Mutational analysis of a nanobody designed against a bacterial putative acetyltransferase

The starting design was a 126-residue nanobody modelled against a putative acetyltransferase from bacteria. Both chains are numbered sequentially, without an antibody numbering scheme.

Target sequence: MPFRNVGGRFAKRFRKIREGLADAAPSWVTRLPSHALRIRLYRWLGAEIGPHTSIHKGCRFYNIKRLRIGSHCVVNADVILDAREGLWIGENVSISEQAAIYTQEHDLDDPRFGVRGDPVRIEDYVFIGARAMILPGRTIGKGAAVAAGAVVVHDVAPYEVVAGIPARRIRERSKDLQYTMEYRRMFY

Starting design: QVQLVESGGGLVQAGGSLRLSCAVSGRTSYTFYMGWFRQAPGKEREFVATISTINGRTLYADSVKGRFTISRDTAKNMVFLQMNSLKIEDTALYYCAVETRITDLSRSSPEAYDYWGQGTQVTVSS

In silico complex, binder last:
Amino acid sequence: MPFRNVGGRFAKRFRKIREGLADAAPSWVTRLPSHALRIRLYRWLGAEIGPHTSIHKGCRFYNIKRLRIGSHCVVNADVILDAREGLWIGENVSISEQAAIYTQEHDLDDPRFGVRGDPVRIEDYVFIGARAMILPGRTIGKGAAVAAGAVVVHDVAPYEVVAGIPARRIRERSKDLQYTMEYRRMFY
Amino acid sequence: QVQLVESGGGLVQAGGSLRLSCAVSGRTSYTFYMGWFRQAPGKEREFVATISTINGRTLYADSVKGRFTISRDTAKNMVFLQMNSLKIEDTALYYCAVETRITDLSRSSPEAYDYWGQGTQVTVSS
Repeated sequence: MPFRNVGGRFAKRFRKIREGLADAAPSWVTRLPSHALRIRLYRWLGAEIGPHTSIHKGCRFYNIKRLRIGSHCVVNADVILDAREGLWIGENVSISEQAAIYTQEHDLDDPRFGVRGDPVRIEDYVFIGARAMILPGRTIGKGAAVAAGAVVVHDVAPYEVVAGIPARRIRERSKDLQYTMEYRRMFY
Repeated sequence: QVQLVESGGGLVQAGGSLRLSCAVSGRTSYTFYMGWFRQAPGKEREFVATISTINGRTLYADSVKGRFTISRDTAKNMVFLQMNSLKIEDTALYYCAVETRITDLSRSSPEAYDYWGQGTQVTVSS
């Protein structure tokens, strides 16, 4: 392994502590009242977060260092962002409160109750309704919408609106999506 | 599949400058990091610089800090390496690389990158 971390023995120790904290994602960070401070700390913990993206209070992270989220997204309160197998969220994505995105699950047929998983991809302009659940390995196509309370067990095609448990297509969304989201409050 | 084409290499005198370009094309859902590596004859591939496509954060090898600048053009899906104050030891085949899979690997590690160009030769003469 020819590559070196920055600095000496103390710098390497701090990096390992930071990596362990990212795996734990302590709740006191997610409840800080300052949005700017929360975003700075998430980036320090390894998340890649684009400009003008907001992540509201109370979100829970699994392995935040594998989280990639683009610009102009709004992640509302108390969302579960499970990035253990990799979570990519594009630009102009809106995720409503208490939605949950998982990249891992237990394998029910594993004799040792092991885990399995696959990355989740949320493409640009996707809307995810309140308390919706996205299961591991799903791609939610550009412009798609997931209705509140839906459980997504299959990929969602671009501009498709899905609802229900399990989620099924109910209509097509307008393809003329020109908005740019920016949410600004001092405390949220 | 993703394809990478480097250009801008050549022969330059020590102290001179070159600008490398890499055009990234093909079908991919997203590239997260775009970077440059180099390989001199008989040596292992060495990290040079990388840039995040999400937030523009850069990382440089210590040997090139202050002399090289990585940048990108989002509209054209290109990454650039401006190389100033070139030294004889900078002579190498320079590779463009992109990360399209999310991993825990250091972005200075070649294993973090899953698509590579063929390289462009940079030769620095005294």

All three binding loops touched the target. In CDR1, Y30 and F32 lay against target W88, with F32 also reaching R68; both target residues belong to strands. Y33, together with S52 and N55 of CDR2, hydrogen bonded to E48 in a target loop, while I54 rested on target E48, I49 and R68. In CDR3, I102 covered target R66, R68, G86, L87 and W88, D104 formed a salt bridge with target R66, and R107 sat near the like charge of target R68.

All structures and effects on binding described here came from prediction, not from laboratory measurement. Each design was made from, and compared with, the best one so far, termed the working design.

1. With I to E at position 102 and P to W at position 110, computed binding went down sharply. No reliable pose emerged. I102 had covered a largely nonpolar patch around target L87 and W88, where a carboxylate would probably be costly to bury. P110 had made no lasting contact, although its replacement could have reshaped CDR3.

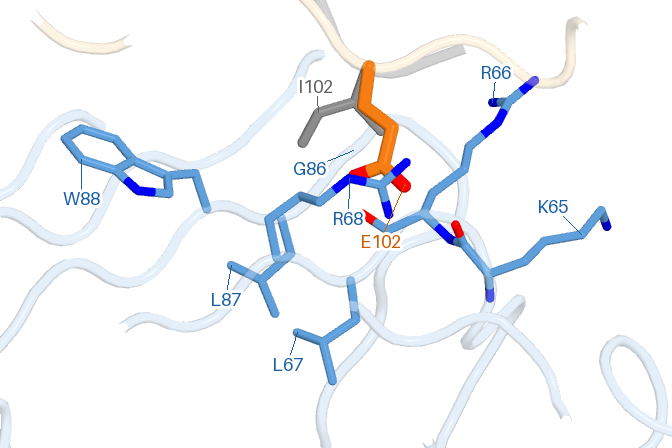
I to E at position 102, laid onto the earlier pose near target R66, R68, L87 and W88, with the old side chain gray, the new one orange and target residues blue. These views use one predicted model apiece and draw its polar contacts as dashes; only those that persist from model to model count as bonds in the text.

2. Mutating N to S at position 55 and S to G at position 109 gave a better predicted binder. The shorter S55 still hydrogen bonded to target E48, and position 109 had no stable contact before or after, so the contacts did not explain the gain. Both mutations entered the working design.

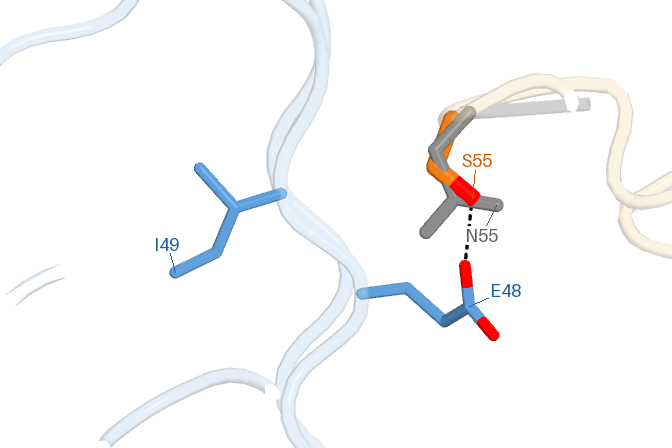
N to S at position 55, beside target E48 and I49.

3. The design combining Y to S at position 33, S to V at position 52 and I to L at position 102 was predicted to bind far worse. It could not be placed with confidence. Valine cannot supply the side-chain hydrogen bond that S52 gave target E48, and serine may be too short to replace Y33. Leucine also altered the shape presented to the target's W88 patch, leaving the cause unresolved.

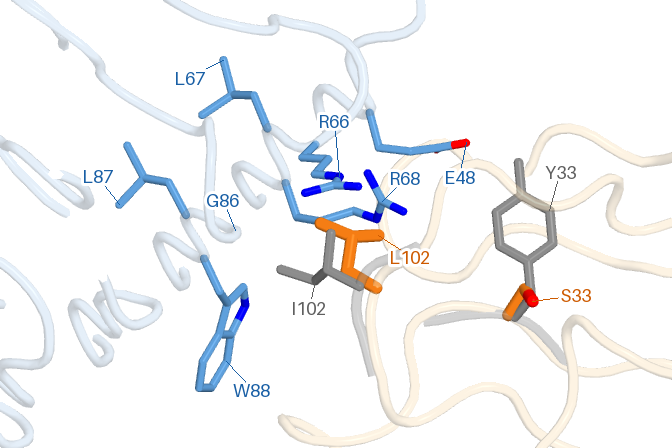
I to L at position 102 and Y to S at position 33, laid onto the earlier pose near target E48, R68 and W88.

4. Computed binding fell steeply after Y to K at position 30, F to R at position 32 and Y to F at position 33. The pose became uncertain. Two rings that had rested on target W88 gave way to positive charges, plausibly unwelcome near target R68 and R121, and position 33 lost the hydroxyl suited to target E48.

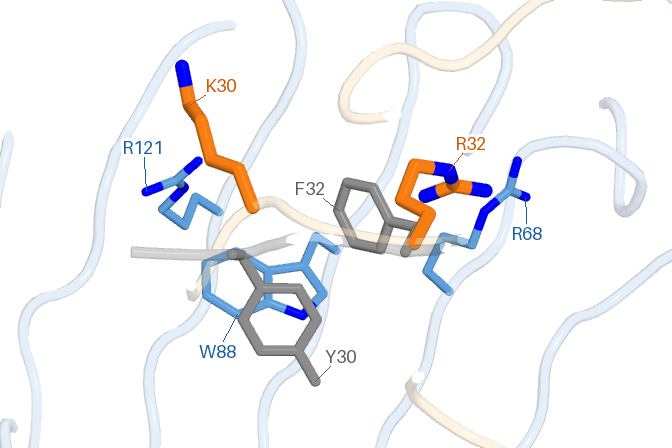
F to R at position 32 and Y to K at position 30, laid onto the earlier pose near target R68, W88 and R121.

5. S to Y at position 29, F to Q at position 32 and Y to H at position 33 together raised computed binding. S29 had only grazed target R121, whereas Y29 lay against target W88, E123 and D124 and hydrogen bonded to the side chain and backbone of D124. Q32 retained the packing of F32 and added a hydrogen bond to target R68, while H33 preserved the bond to target E48. In addition, binder Y30 now packed against target R121 and hydrogen bonded to E123, and binder R107 formed a salt bridge with target E48. The broader polar network probably helped, and all three mutations were carried forward.

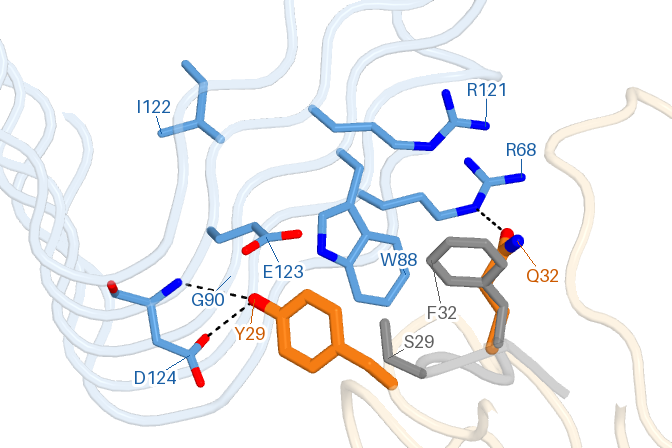
S to Y at position 29 and F to Q at position 32, with target R68, W88, E123 and D124.

6. Y to F at position 30 with R to Y at position 107 produced a much poorer predicted binder. No dependable pose was found. Phenylalanine lacks the hydroxyl for bonding to target E123, and tyrosine cannot form a salt bridge with target E48. Either loss may have outweighed removing a positive charge from beside target R68.

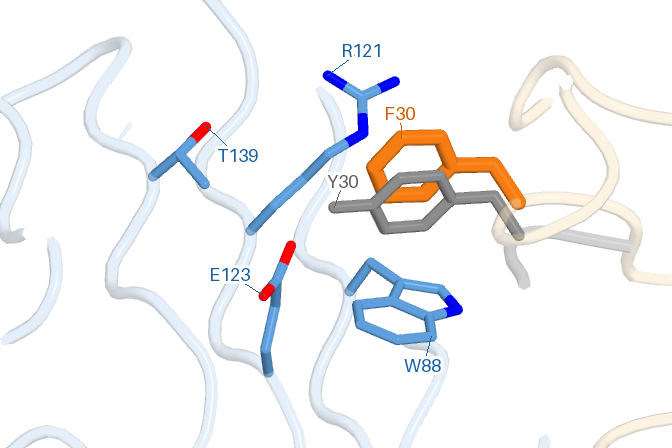
Y to F at position 30, near target W88, R121 and E123.

7. When Y to Q at position 30 was paired with Q to E at position 32, computed binding dropped greatly. The model settled on no clear pose. Glutamate might have paired with target R68, but it also brought negative charge toward target E48. Meanwhile, position 30 gave up the ring that had lain on target W88 and R121.

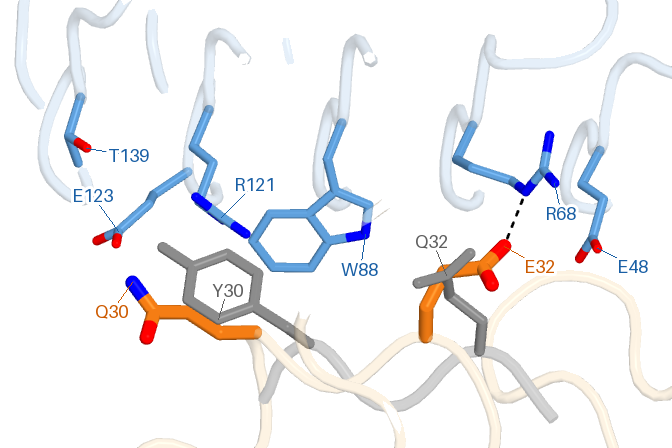
Q to E at position 32 and Y to Q at position 30, among target E48, R68, W88 and R121.

8. Y to W at position 30, on its own, was predicted to bind much worse. W30 packed against target W88, R121 and E123, but the hydrogen bond to E123 disappeared, and binder Y29 lost its contact with target W88. Aromatic character therefore seemed insufficient: the larger ring lacked the hydroxyl and may have displaced its neighbour.

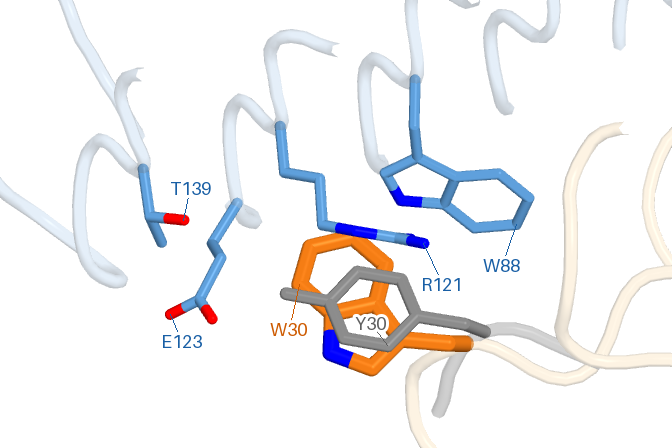
Y to W at position 30, beside target W88, R121 and E123.

9. A large fall in computed binding followed Y to R at position 30 and S to E at position 52. The complex had no trustworthy pose. The hydroxyl that bonded to target E48 had become a carboxylate likely to repel it, and arginine placed a like charge where Y30 had packed on target R121.

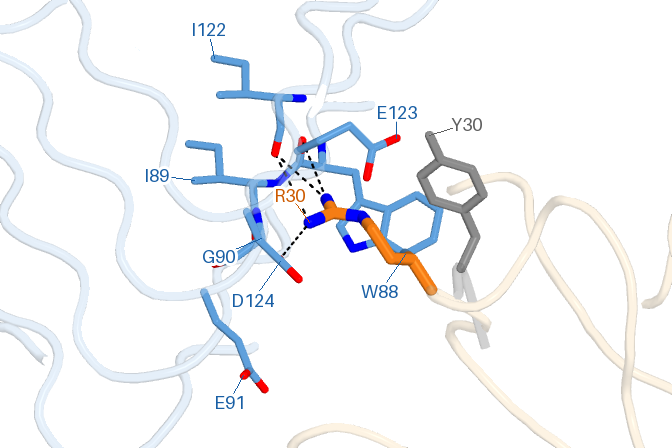
Y to R at position 30, with target W88, E123 and D124.

10. The design carrying Y to H at position 30, S to A at position 55 and R to K at position 107 was a far poorer predicted binder. H30 packed and hydrogen bonded with target R121 but no longer engaged W88 or E123, and binder Y29 lost its hold on target D124. K107 remained near target R68 without the salt bridge to E48. Position 55, by now only marginally in contact, seemed the least likely cause.

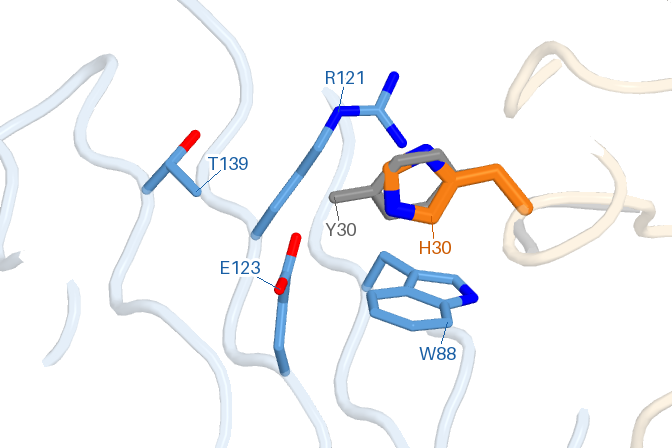
Y to H at position 30, near target W88, R121 and E123.

11. Q to Y at position 32 and I to V at position 54 lowered computed binding substantially. No convincing pose remained. The smaller valine may have left a gap against target E48, I49 and R68, while tyrosine may have been unable to reproduce the hydrogen bond from Q32 to target R68. Since the starting design held a ring at position 32, bulk alone was a doubtful explanation.

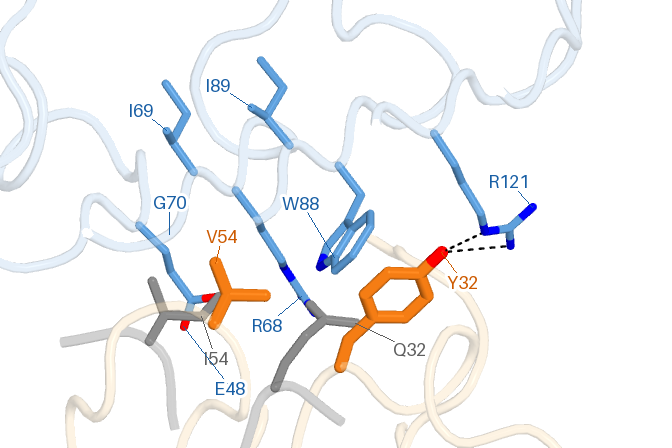
I to V at position 54 and Q to Y at position 32, with target E48, R68 and W88.

12. The single mutation Y to F at position 29 was predicted to bind worse. The ring still rested on target W88 and E123, but all contact with D124 was gone, pointing to the hydroxyl as the anchor there. Binder D104 also stopped packing on target R66. A new salt bridge from binder R27 to target E123, and added packing by binder I54 and I102, did not compensate.

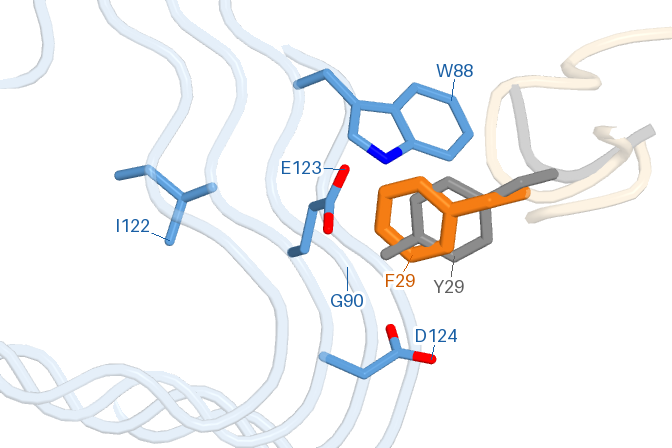
Y to F at position 29, beside target W88, E123 and D124.

13. Computed binding went down with Y to V at position 30, I to Q at position 54 and R to W at position 57. The nanobody adopted a different pose. W57, whose predecessor had only brushed target R43, lay along target D107, D109, D110 and P111 and hydrogen bonded to D107. Q54 bonded to the backbone of target G117, and V30 scarcely reached target D118. These contacts apparently could not replace those of the original site.

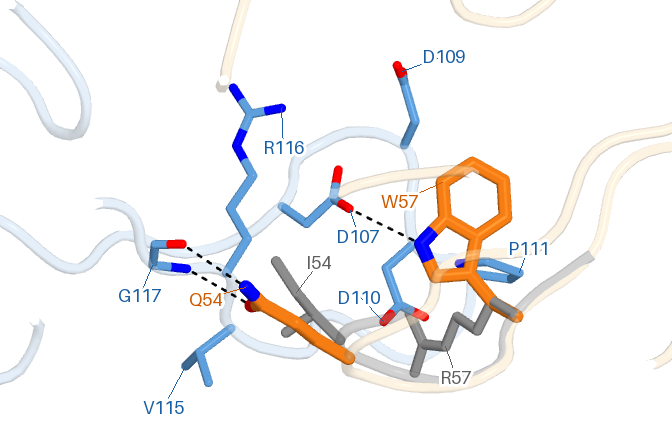
I to Q at position 54 and R to W at position 57, with the old binder laid onto the new pose near target D107, P111 and G117.

14. G to S at position 109, a return to the starting residue, made a better predicted binder. This position still had no persistent contact, but binder Y29 gained a hydrogen bond to target W88 and binder I102 regained packing on target L87. Serine may have acted indirectly by making CDR3 less flexible. The mutation was kept, and it hinted that S55 accounted for the gain in design 2, although the background had since changed.

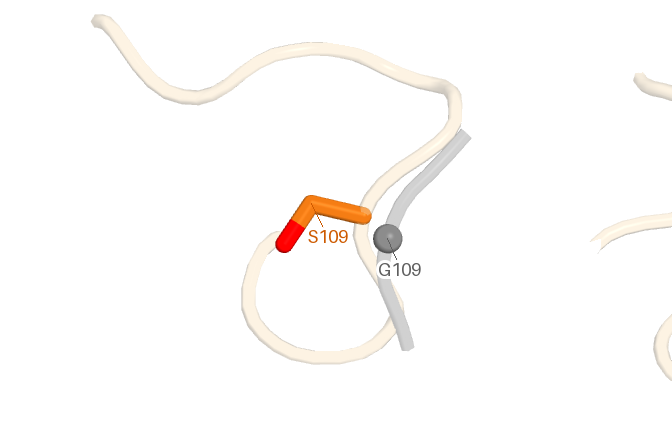
G to S at position 109, with no target residue close enough to be drawn.

15. With S to N at position 52 and R to K at position 57, the nanobody was predicted to bind far worse. Its placement was unreliable. Asparagine can donate a hydrogen bond, but may not have fitted where the small serine met target E48. Lysine preserved the positive charge that R57 had held near target R43, so it probably relieved little repulsion.

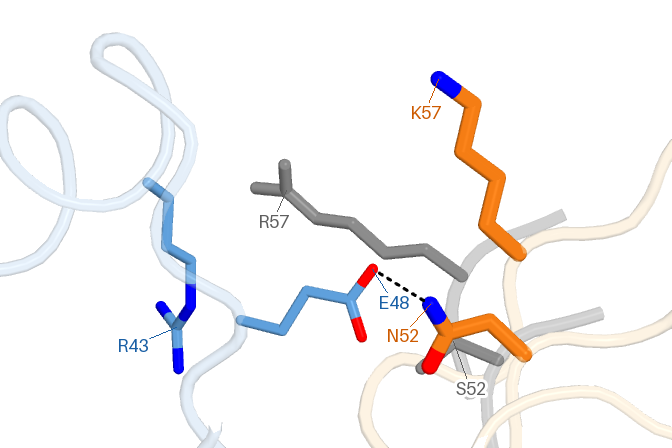
S to N at position 52 and R to K at position 57, near target E48 and R43.

16. D to W at position 104 alone sent computed binding down steeply. No well-defined pose survived. D104 had packed against target K65 and formed a salt bridge with R66, and a bulky, uncharged ring was presumably a poor match for this basic loop.

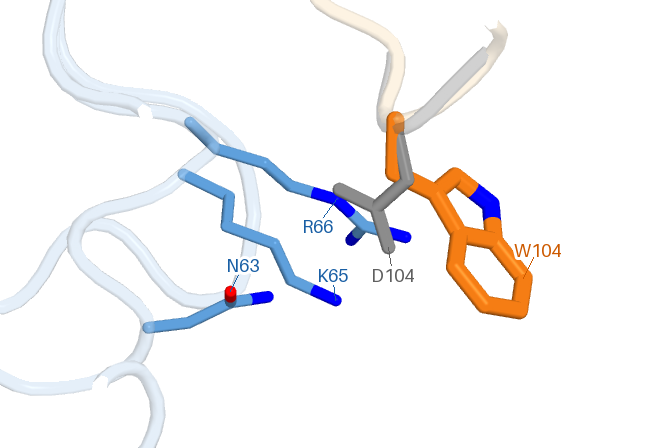
D to W at position 104, laid onto the earlier pose near target N63, K65 and R66.

17. Y to L at position 29 yielded a much poorer predicted binder. Leucine touched only target E123, losing the packing and hydrogen bonds with W88 and D124. Together with the milder loss for phenylalanine, this suggested that both the ring and the hydroxyl contributed.

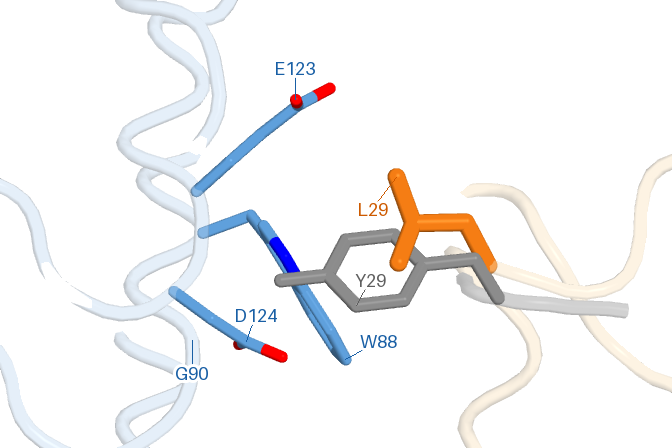
Y to L at position 29, with target W88, E123 and D124.

18. Computed binding declined heavily with T to Q at position 31, H to I at position 33 and D to E at position 104. The pose was again indeterminate. Isoleucine could not hydrogen bond to target E48, and glutamate, though still acidic, may have been too long for the pairing with target R66. T31 had hardly met target W88, and the separate effects could not be distinguished.

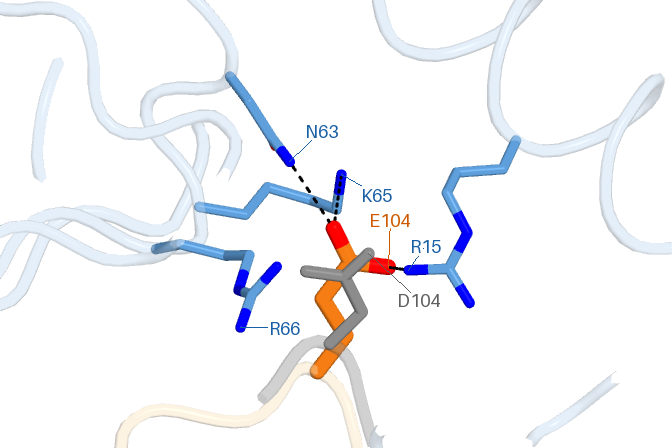
D to E at position 104, near target K65 and R66.

Design 14 was the best overall and was predicted to bind far better than the starting design, with moderate confidence in its interface. Its net mutations were S to Y at position 29, F to Q at position 32, Y to H at position 33 and N to S at position 55.

Final design: QVQLVESGGGLVQAGGSLRLSCAVSGRTYYTQHMGWFRQAPGKEREFVATISTISGRTLYADSVKGRFTISRDTAKNMVFLQMNSLKIEDTALYYCAVETRITDLSRSSPEAYDYWGQGTQVTVSS

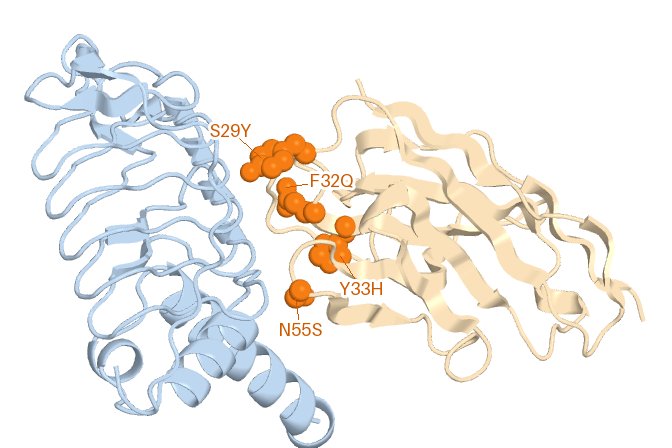
The whole final complex, with the target pale blue, the binder pale orange and side chains that differ from the start as orange spheres.

The predictions favored a binder that packed around target W88 and supplied well-placed polar partners to the surrounding charges. Single mutations gave the firmest evidence: tyrosines at positions 29 and 30, combining rings against target W88 with hydrogen bonds to D124 and E123 respectively; aspartate over tryptophan at position 104, facing target K65 and R66; and serine over glycine at position 109. Combined mutations more tentatively supported glutamine at position 32 for target R68, hydrogen bond donors such as H33 and S52 for target E48, and isoleucines at positions 54 and 102 for nonpolar packing. The models disfavored replacing either tyrosine, even with another aromatic residue, as well as designs that removed donors to target E48, introduced charges beside target W88, or put bulk in place of the salt bridge to target R66.